# Substitutions at a nanobody interface with a Planctomycetota protein

The starting design is a 112-residue nanobody directed at a carboxypeptidase regulatory-like domain-containing protein from Planctomycetota. All structures and binding effects described here are computed, and none has been measured.

Target sequence: MWPVVLCGLLLAAMSGCGQAPAGDAPDGKLVSVKGQALFLDKPIPKATVTFHPLAVADNKAKTPFAVVKEDGTFLLTTYRPEDGAPAGEYSVTVSWFKPAKGTSADDGIGEELLPAKYQRPESSGLKVTVKADSSEAVVLKLTR

Starting nanobody: EVQLVESGGGLVQAGGSLRLSCVASGITISRNVLAWYRQPPGNERDWVATIHRDIIQYADSVKGRFTVSRDNAKNTLYLQMNSLEPEDTATYYCWDPIYDIWGQGTLVTVSS

A model of the two together, with the target as the first chain:
């Protein structure tokens, strides 16, 4: 009885996760989150999308983000690139900048191209539920 | 051309400190999403920290020991690493997800 349990645990640990590094594994499962972001029905490539957890349980909540691709699609990153997000409810913000001139920070930052309401979780009007057992596509249709 | 170049790695005793730098060229980093990742020997690349506008997040394993900061005048992202442990041994990479550009990495070795 006990030798079988030990062998099972060792095999599961080695085969289930590969040789994952210590300390940086997520506390819970991530759900793949695919979405599309549009402004006035057009893709907003290189925009950043940020998922702000609505739960205020503690300071361990992560804020997943994504960069919008040329076709307007995005995949959320929490820990490793495009690994998804924890299940939960989120307020979403979106930011889309013109690139700043050159590499000098003295020239300031690029111009925000989206209405200001989309940069604050309390004003964006964008709410998304990420479900633990399914990954529905998220559609963010931004307007003036 | 967009480039990220990490520096500041080296050998340090457990409990010690290092400051890593990531110098960006071809982009202005003040509003970009930038992140630190690390790859321990023989393992996959793991997230360390992200700075996104005014949001800074850390992996639980480094929270309280590592601090990210940005010097916009030098177009440089920093990772201040304190109370280093042997488990922090890795090659550290800087990542800009907007351009999908990684630096070449800087090796940090923490001896016990």
């Amino acid at each position: 009885m006990w030798p079988v349990v030990l062998c099972g645990l060792l095999l599961a640990a080695m085969s289930g996760c590969g040789q994952a590094p210590a300390g940086d594994a997520p506390d819970g499962k991530l759900v793949s989150v695919k979405g599309q972001a549009l402004f006035l029905d057009k893709p907003i490539p290189k925009a950043t999308v940020t998922f702000h957890p609505l739960a205020v349980a503690d300071n361990k909540a992560k804020t997943p983000f994504a960069v919008v691709k040329e076709d307007g699609t995005f995949l959320l990153t929490t820990y490793r690139p495009e690994d998804g997000a924890p299940a939960g409810e989120y307020s979403v913000t979106v930011s889309w900048f013109k690139p700043a001139k050159g590499t000098s920070a003295d020239d300031g930052i690029g111009e925000e191209l989206l209405p200001a309401k989309y940069q604050r979780p309390e004003s964006s009007g964008l709410k998304v539920t990420v479900k633990a057992d399914s990954s529905e596509a998220v559609v963010l249709k931004l307007t003036r | 051309e967009v480039q990220l170049v990490e520096s500041g790695g080296g050998l340090v005793q457990a409990g010690g400190s290092l400051r890593l730098s990531c110098v960006a060229s071809g982009i202005t980093i003040s509003r970009n999403v930038l992140a630190w990742y690390r790859q321990p020997p023989g393992n996959e690349r793991d997230w360390v920290a992200t700075i996104h506008r005014d949001i800074i997040q850390y992996a639980d394993s480094v929270k309280g020991r590592f601090t990210v900061s940005r010097d916009n005048a030098k177009n440089t992202l920093y990772l201040q690493m304190n109370s280093l442990e042997p488990e922090d041994t890795a090659t550290y990479y800087c990542w800009d997800p907007i351009y999908d550009i990684w630096g070449q990495g800087t090796l940090v070795t923490v001896s016990s």

Numbering is sequential along each chain and follows no antibody scheme. The nanobody's CDR3 and Val33 of CDR1 cover a strand surface formed by target Lys46, Thr48, Phe65 and Val67. CDR2 hydrogen-bonds to target Thr48, Thr50, Thr63 and Ser95. The framework meets the target's Tyr79–Pro81 loop and forms salt bridges with target Arg80 and Lys62. Each trial modifies the best design so far, called the baseline, and is compared with it.

## Serine in place of Thr28

Our model estimates that serine in place of Thr28, in CDR1, does not appreciably change binding. Threonine only grazes a target loop, while serine lies against target Gly108. The lost methyl group seems dispensable at this edge, and the baseline stays.

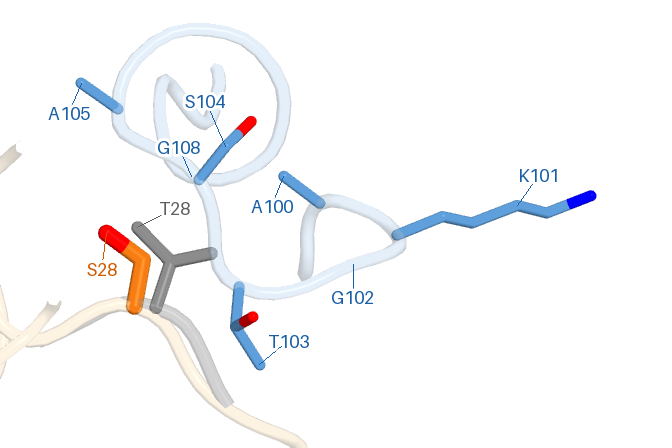
Serine in place of Thr28 near target Ala105 and Gly108, with the old side chain gray, the new one orange and target residues blue. Each close-up shows one of several predicted models, with close polar atoms joined by dashes; a bond that most other predictions lack is treated as absent in the text.

## Asparagine in place of Arg31, glycine in place of Arg53

Asparagine in place of Arg31 (CDR1), modeled with glycine in place of Arg53 (CDR2), appears to leave binding about the same. Asparagine still rests on target Phe97, but glycine gives up the hydrogen bond to target Ser95 and the packing on Gln119. Small gains and losses occur elsewhere. Neither arginine looks essential, though the pair is not kept.

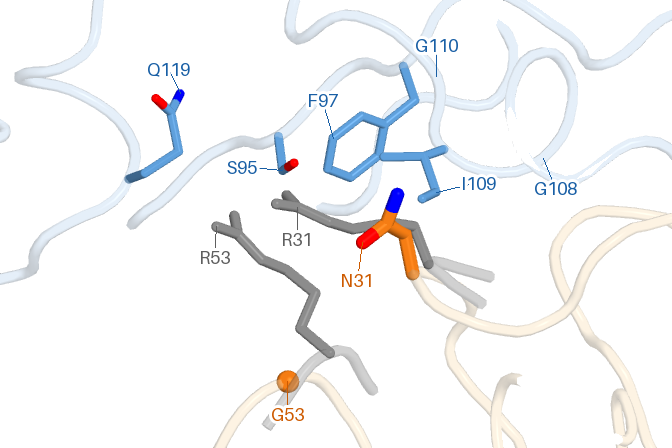
Asparagine in place of Arg31 and glycine in place of Arg53, near target Ser95, Phe97 and Gln119.

## Methionine in place of Ile55, valine in place of Ala59

The sequence with methionine in place of Ile55 and valine in place of Ala59, both in CDR2, is predicted to bind about as tightly as the baseline. Glancing contacts become packing, of methionine on target Thr63 and valine on target Asp24. Extra nonpolar contact with these polar residues apparently offers little, and neither substitution is retained.

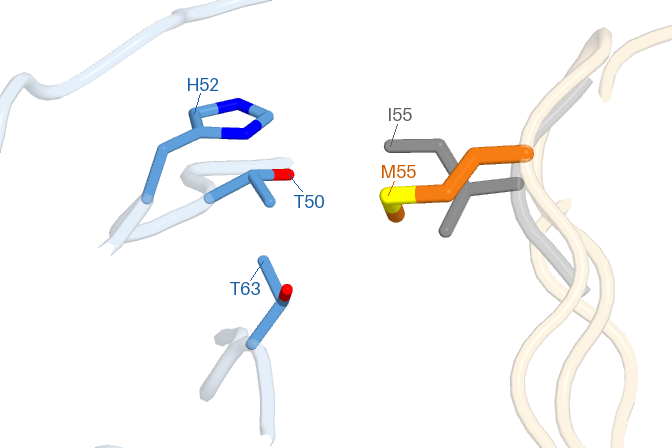
Methionine in place of Ile55, near target Thr50, His52 and Thr63.

## Isoleucine in place of Tyr99

In predicted binding, the CDR3 variant with isoleucine in place of Tyr99 is impaired. Tyrosine lies against target Lys46, whereas isoleucine finds no lasting contact. An aromatic ring can accommodate both lysine's hydrocarbon chain and its charge, which may explain why Tyr99 is preferred.

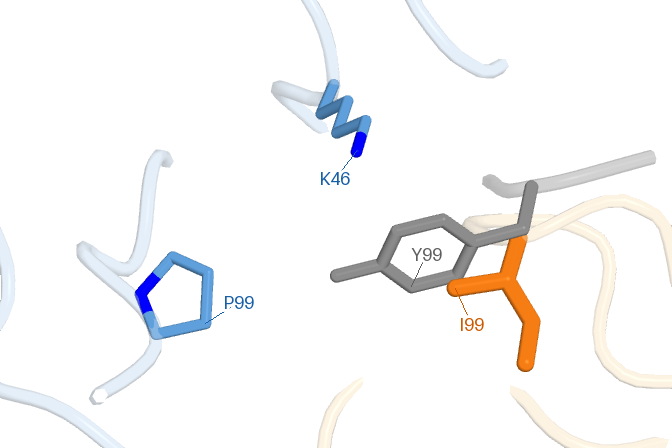
Isoleucine in place of Tyr99, near target Lys46 and Pro99.

## Serine in place of Tyr58, lysine in place of Pro97

With serine in place of Tyr58 (CDR2) and lysine in place of Pro97 (CDR3), computed affinity falls sharply. No reliable binding arrangement emerges, and the pair is dropped. Tyr58 only brushes target Lys62, while Pro97 sits on target Phe65 and Val67. A long, charged side chain on that hydrophobic patch is a plausible cause, but the two effects cannot be separated.

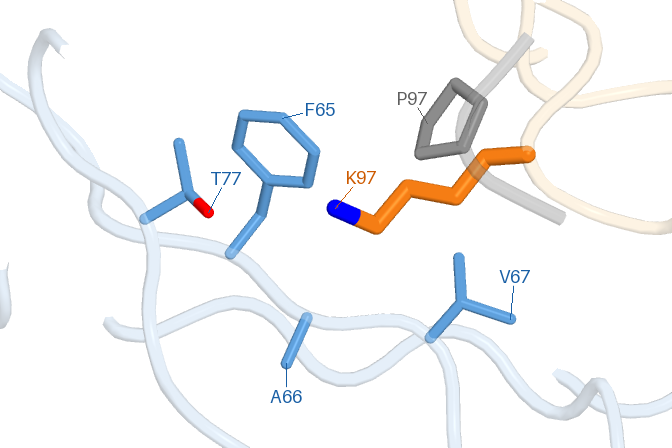
Lysine in place of Pro97, near target Phe65 and Val67.

## Leucine in place of Trp95

Our model estimates that leucine in place of Trp95, in CDR3, greatly diminishes binding. Tryptophan packs against target Pro81, and with leucine the complex cannot be placed with confidence. Proline stacks well on aromatic rings, so hydrophobicity alone is probably insufficient. Trp95 stays.

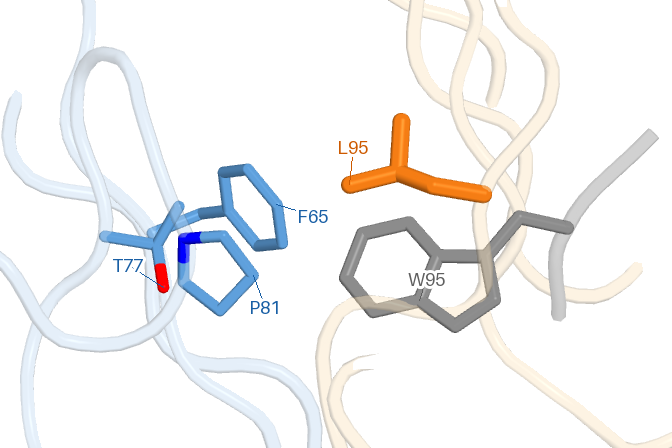
Leucine in place of Trp95, near target Phe65 and Pro81.

## Glycine in place of Arg53

Modeled alone, glycine in place of Arg53 appears to leave binding essentially unaffected. The contacts with target Ser95 and Gln119 again vanish, suggesting that they contribute little, perhaps because water can replace them. The baseline is unchanged.

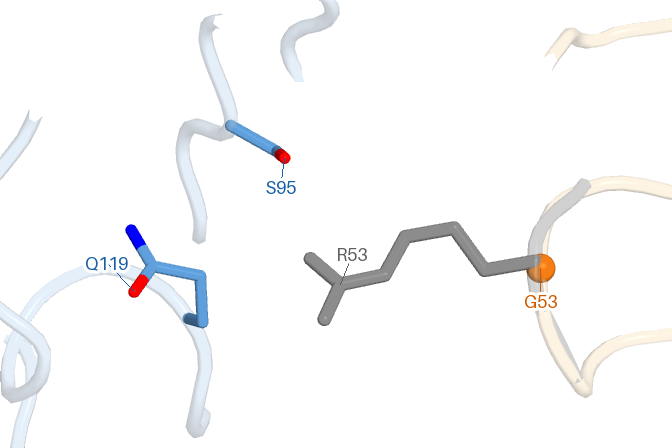
Glycine in place of Arg53, near target Ser95 and Gln119.

## Phenylalanine in place of Val33, lysine in place of Ala59

The sequence containing phenylalanine in place of Val33 and lysine in place of Ala59 is predicted to bind more loosely. Phenylalanine keeps valine's contact with target Phe65 but not with Thr48, and lysine finds no stable partner. The nanobody shifts, and its His52 loses the hydrogen bond to target Thr50. The ring may be too bulky, although lysine could share responsibility. Both are discarded.

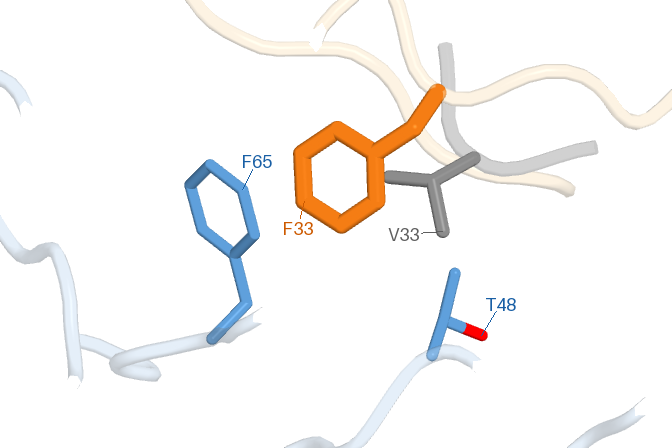
Phenylalanine in place of Val33, near target Thr48 and Phe65.

## Histidine in place of Trp95

The variant with histidine in place of Trp95 is severely impaired in predicted binding and is set aside. Histidine fails to hold target Pro81, and the framework loses packing on target Tyr79 and Lys62. Taken with the leucine result, this suggests that the position needs tryptophan's broad ring system.

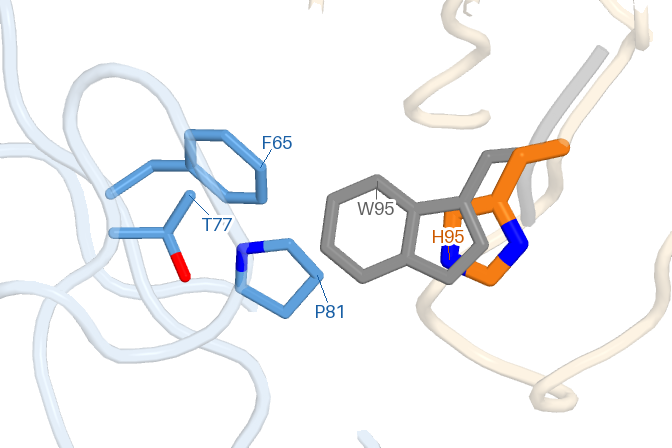
Histidine in place of Trp95, near target Phe65 and Pro81.

## Alanine in place of Pro97

Computed affinity increases with alanine in place of Pro97. Alanine gives up target Val67 but retains Phe65, which the nanobody's Trp95 now also reaches. A smaller, less constrained residue may let CDR3 settle around that ring. This design becomes the baseline.

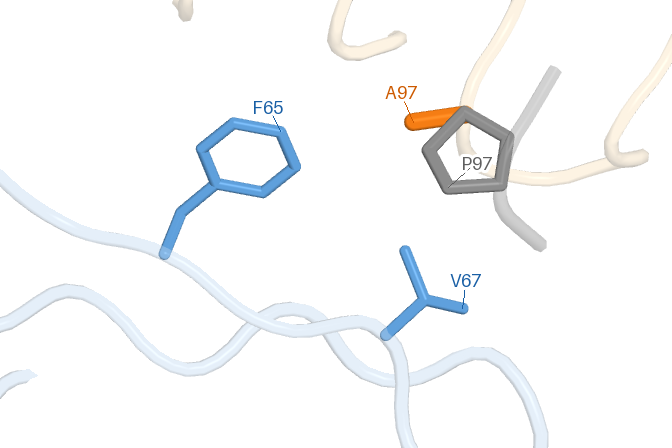
Alanine in place of Pro97, near target Phe65 and Val67.

## Methionine in place of Tyr58, leucine in place of Tyr99

Our model estimates that methionine in place of Tyr58, together with leucine in place of Tyr99, greatly diminishes binding. Position 58 remains at the fringe of target Lys62, while leucine, like isoleucine earlier, loses target Lys46. That loss probably contributes, but both trials replacing Tyr58 fare very poorly, so it may have a role the contacts do not reveal. Both tyrosines stay.

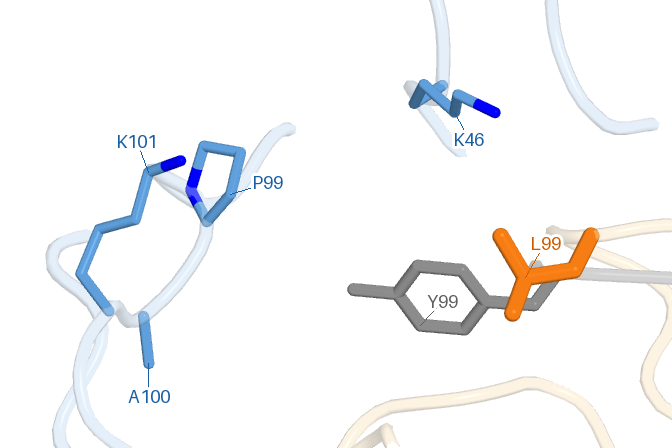
Leucine in place of Tyr99, near target Lys46 and Pro99.

## Methionine in place of Ala59, leucine in place of Trp95

Methionine in place of Ala59, modeled with leucine in place of Trp95, appears to impair binding severely. Methionine loses the packing that alanine now makes on target Asp24, and leucine holds neither target Phe65 nor Pro81. Leucine's earlier result makes it the likelier cause. The pair is rejected.

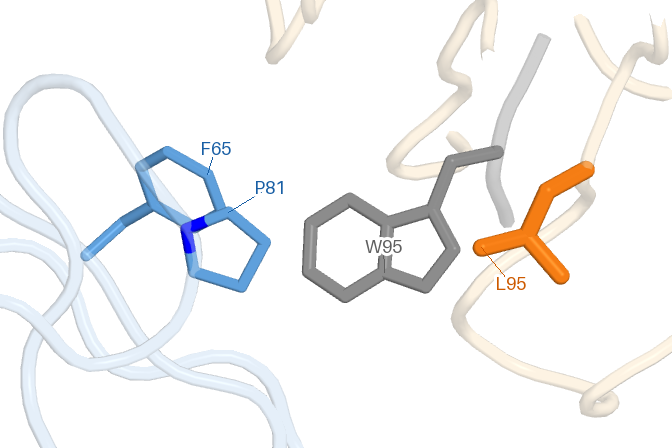
Leucine in place of Trp95, near target Phe65 and Pro81.

## Glutamine in place of Ile55

The sequence with glutamine in place of Ile55 is predicted to bind far more loosely. Where isoleucine simply packs on target Thr63, glutamine adds hydrogen bonds to its side chain and backbone and touches target Lys62. However, the nanobody moves, breaking framework hydrogen bonds to target Tyr79 and Arg80 and the salt bridge from its Asp46. The local gain seems to cost more valuable contacts, so Ile55 stays.

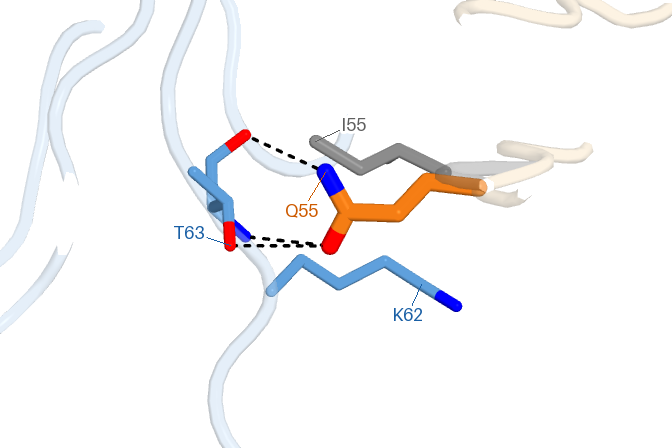
Glutamine in place of Ile55 near target Lys62 and Thr63, with the old binder laid onto the new pose.

## Lysine in place of Arg53

Predicted binding is about unchanged for the variant with lysine in place of Arg53. Lysine keeps the charge but loses the hydrogen bond to target Ser95, consistent with the tolerance of glycine here. The baseline stands.

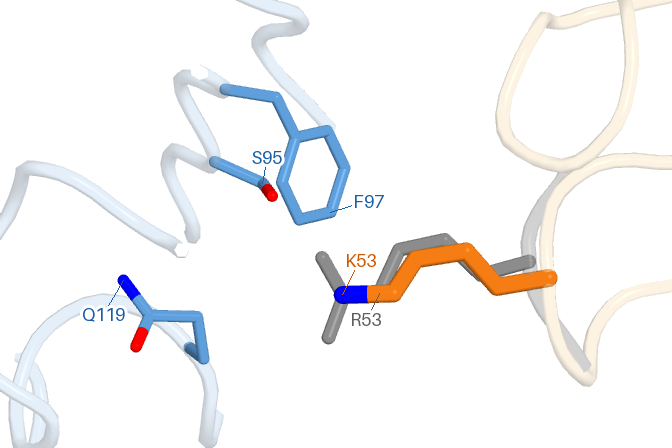
Lysine in place of Arg53, near target Ser95, Phe97 and Gln119.

## Proline in place of Val33, aspartate in place of Gln57

With proline in place of Val33 and aspartate in place of Gln57 (CDR2), computed affinity increases. Valine in this baseline touches only target Phe65, while proline also reaches Thr48. Aspartate packs less on target Thr63 but keeps the backbone hydrogen bond, and its charge may suit the adjacent Lys62. The nanobody's Thr50 and His52 also close onto target Phe65. Neither substitution is isolated, and both enter the baseline.

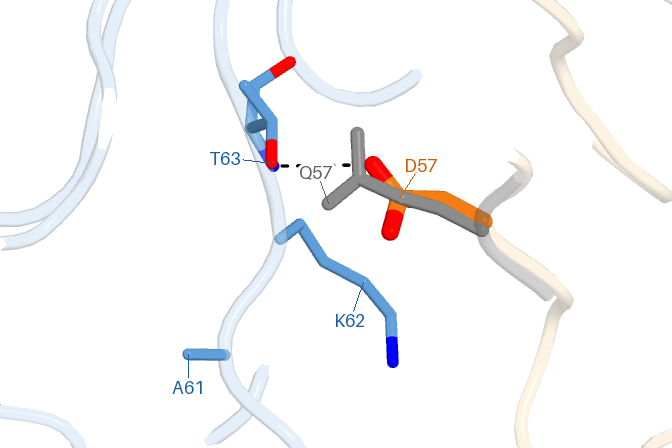
Aspartate in place of Gln57, near target Lys62 and Thr63.

## Histidine in place of Arg31, asparagine in place of His52

Our model estimates that histidine in place of Arg31, with asparagine in place of His52 (CDR2), boosts binding. Position 31 still packs on target Phe97. Asparagine sheds packing but preserves the hydrogen bond to target Thr50, while the nanobody's Tyr37 and Tyr99 regain packing on target Tyr79 and Lys46. The smaller residue may allow closer seating. Both substitutions are carried forward.

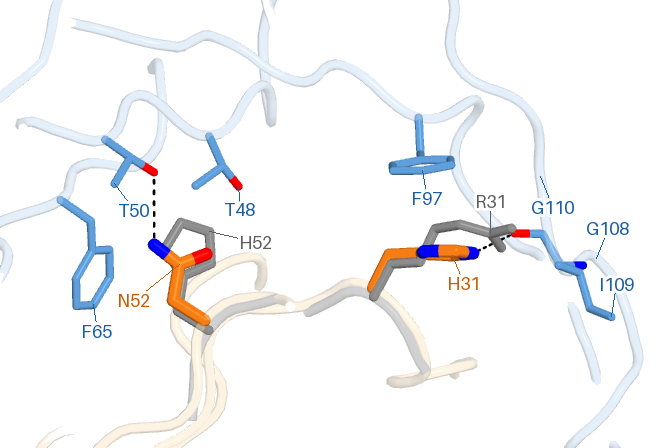
Histidine in place of Arg31 and asparagine in place of His52, near target Thr48, Thr50, Phe65 and Phe97.

## Aspartate in place of Asn52, phenylalanine in place of Ile55

Aspartate in place of Asn52, modeled with phenylalanine in place of Ile55, appears to impair binding greatly. The hydrogen bond to target Thr50 survives, but phenylalanine leaves target Thr63 for target His52, and some packing on target Phe65 and Lys46 is lost. A partly buried charge or the bulky ring could be responsible. Neither is kept.

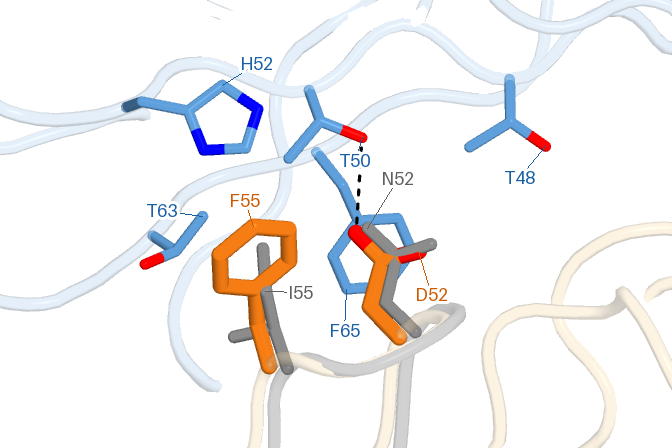
Aspartate in place of Asn52 and phenylalanine in place of Ile55, near target Thr50, His52 and Thr63.

## Arginine in place of His31, glutamine in place of Asp57

The sequence with arginine in place of His31 and glutamine in place of Asp57 is predicted to bind with much the same tightness. Both restored residues keep their target partners, Phe97 and the Lys62–Thr63 segment, although the nanobody's Asp60 loses its salt bridge. This hints, without proof, that Pro33 and Asn52 account for more of the earlier gains. The baseline stays.

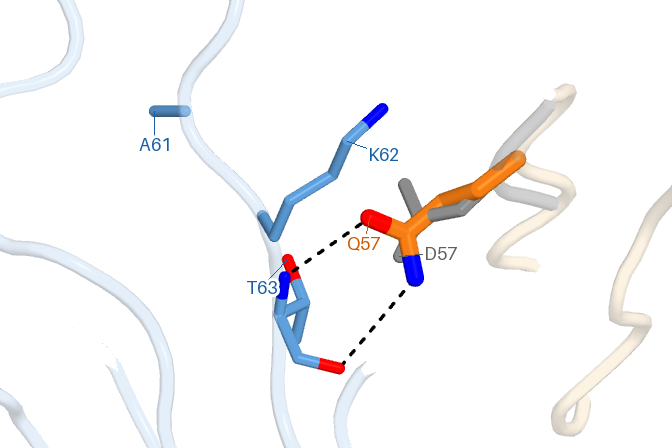
Glutamine in place of Asp57, near target Lys62 and Thr63.

## The resulting design

The best design carries His31, Pro33, Asn52, Asp57 and Ala97. Its interface is confidently modeled, and it is predicted to bind far better than the start.

Final sequence: EVQLVESGGGLVQAGGSLRLSCVASGITISHNPLAWYRQPPGNERDWVATINRDIIDYADSVKGRFTVSRDNAKNTLYLQMNSLEPEDTATYYCWDAIYDIWGQGTLVTVSS

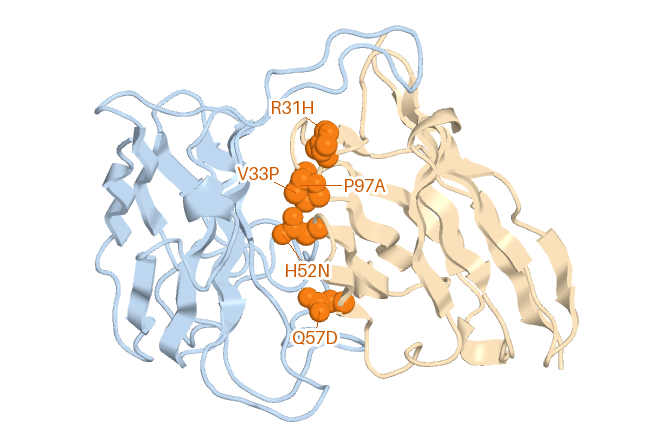
The final complex, with the target pale blue, the binder pale orange and side chains that differ from the start as orange spheres.

## What the target favors

The predictions favor close packing around target Phe65, with compact nanobody residues at 33 and 97 and tryptophan at 95, which also covers target Pro81. They favor tyrosine at 99 against target Lys46, a small neutral hydrogen-bonding residue at 52 facing target Thr50, and an aliphatic residue at 55 beside target Thr63. The framework's Tyr37, Arg45, Asp46 and Trp47 hold the target's Tyr79–Pro81 loop and appear worth preserving, as does Tyr58. Nanobody positions 28, 31, 53 and 57 tolerate the alternatives tried.

The predictions argue against shrinking Trp95, making position 99 aliphatic, or gaining local hydrogen bonds at the framework's expense. Less certainly, since the evidence comes from paired substitutions, they disfavor bulky rings at 33 or 55, long side chains at 59, and charge at 52 or 97.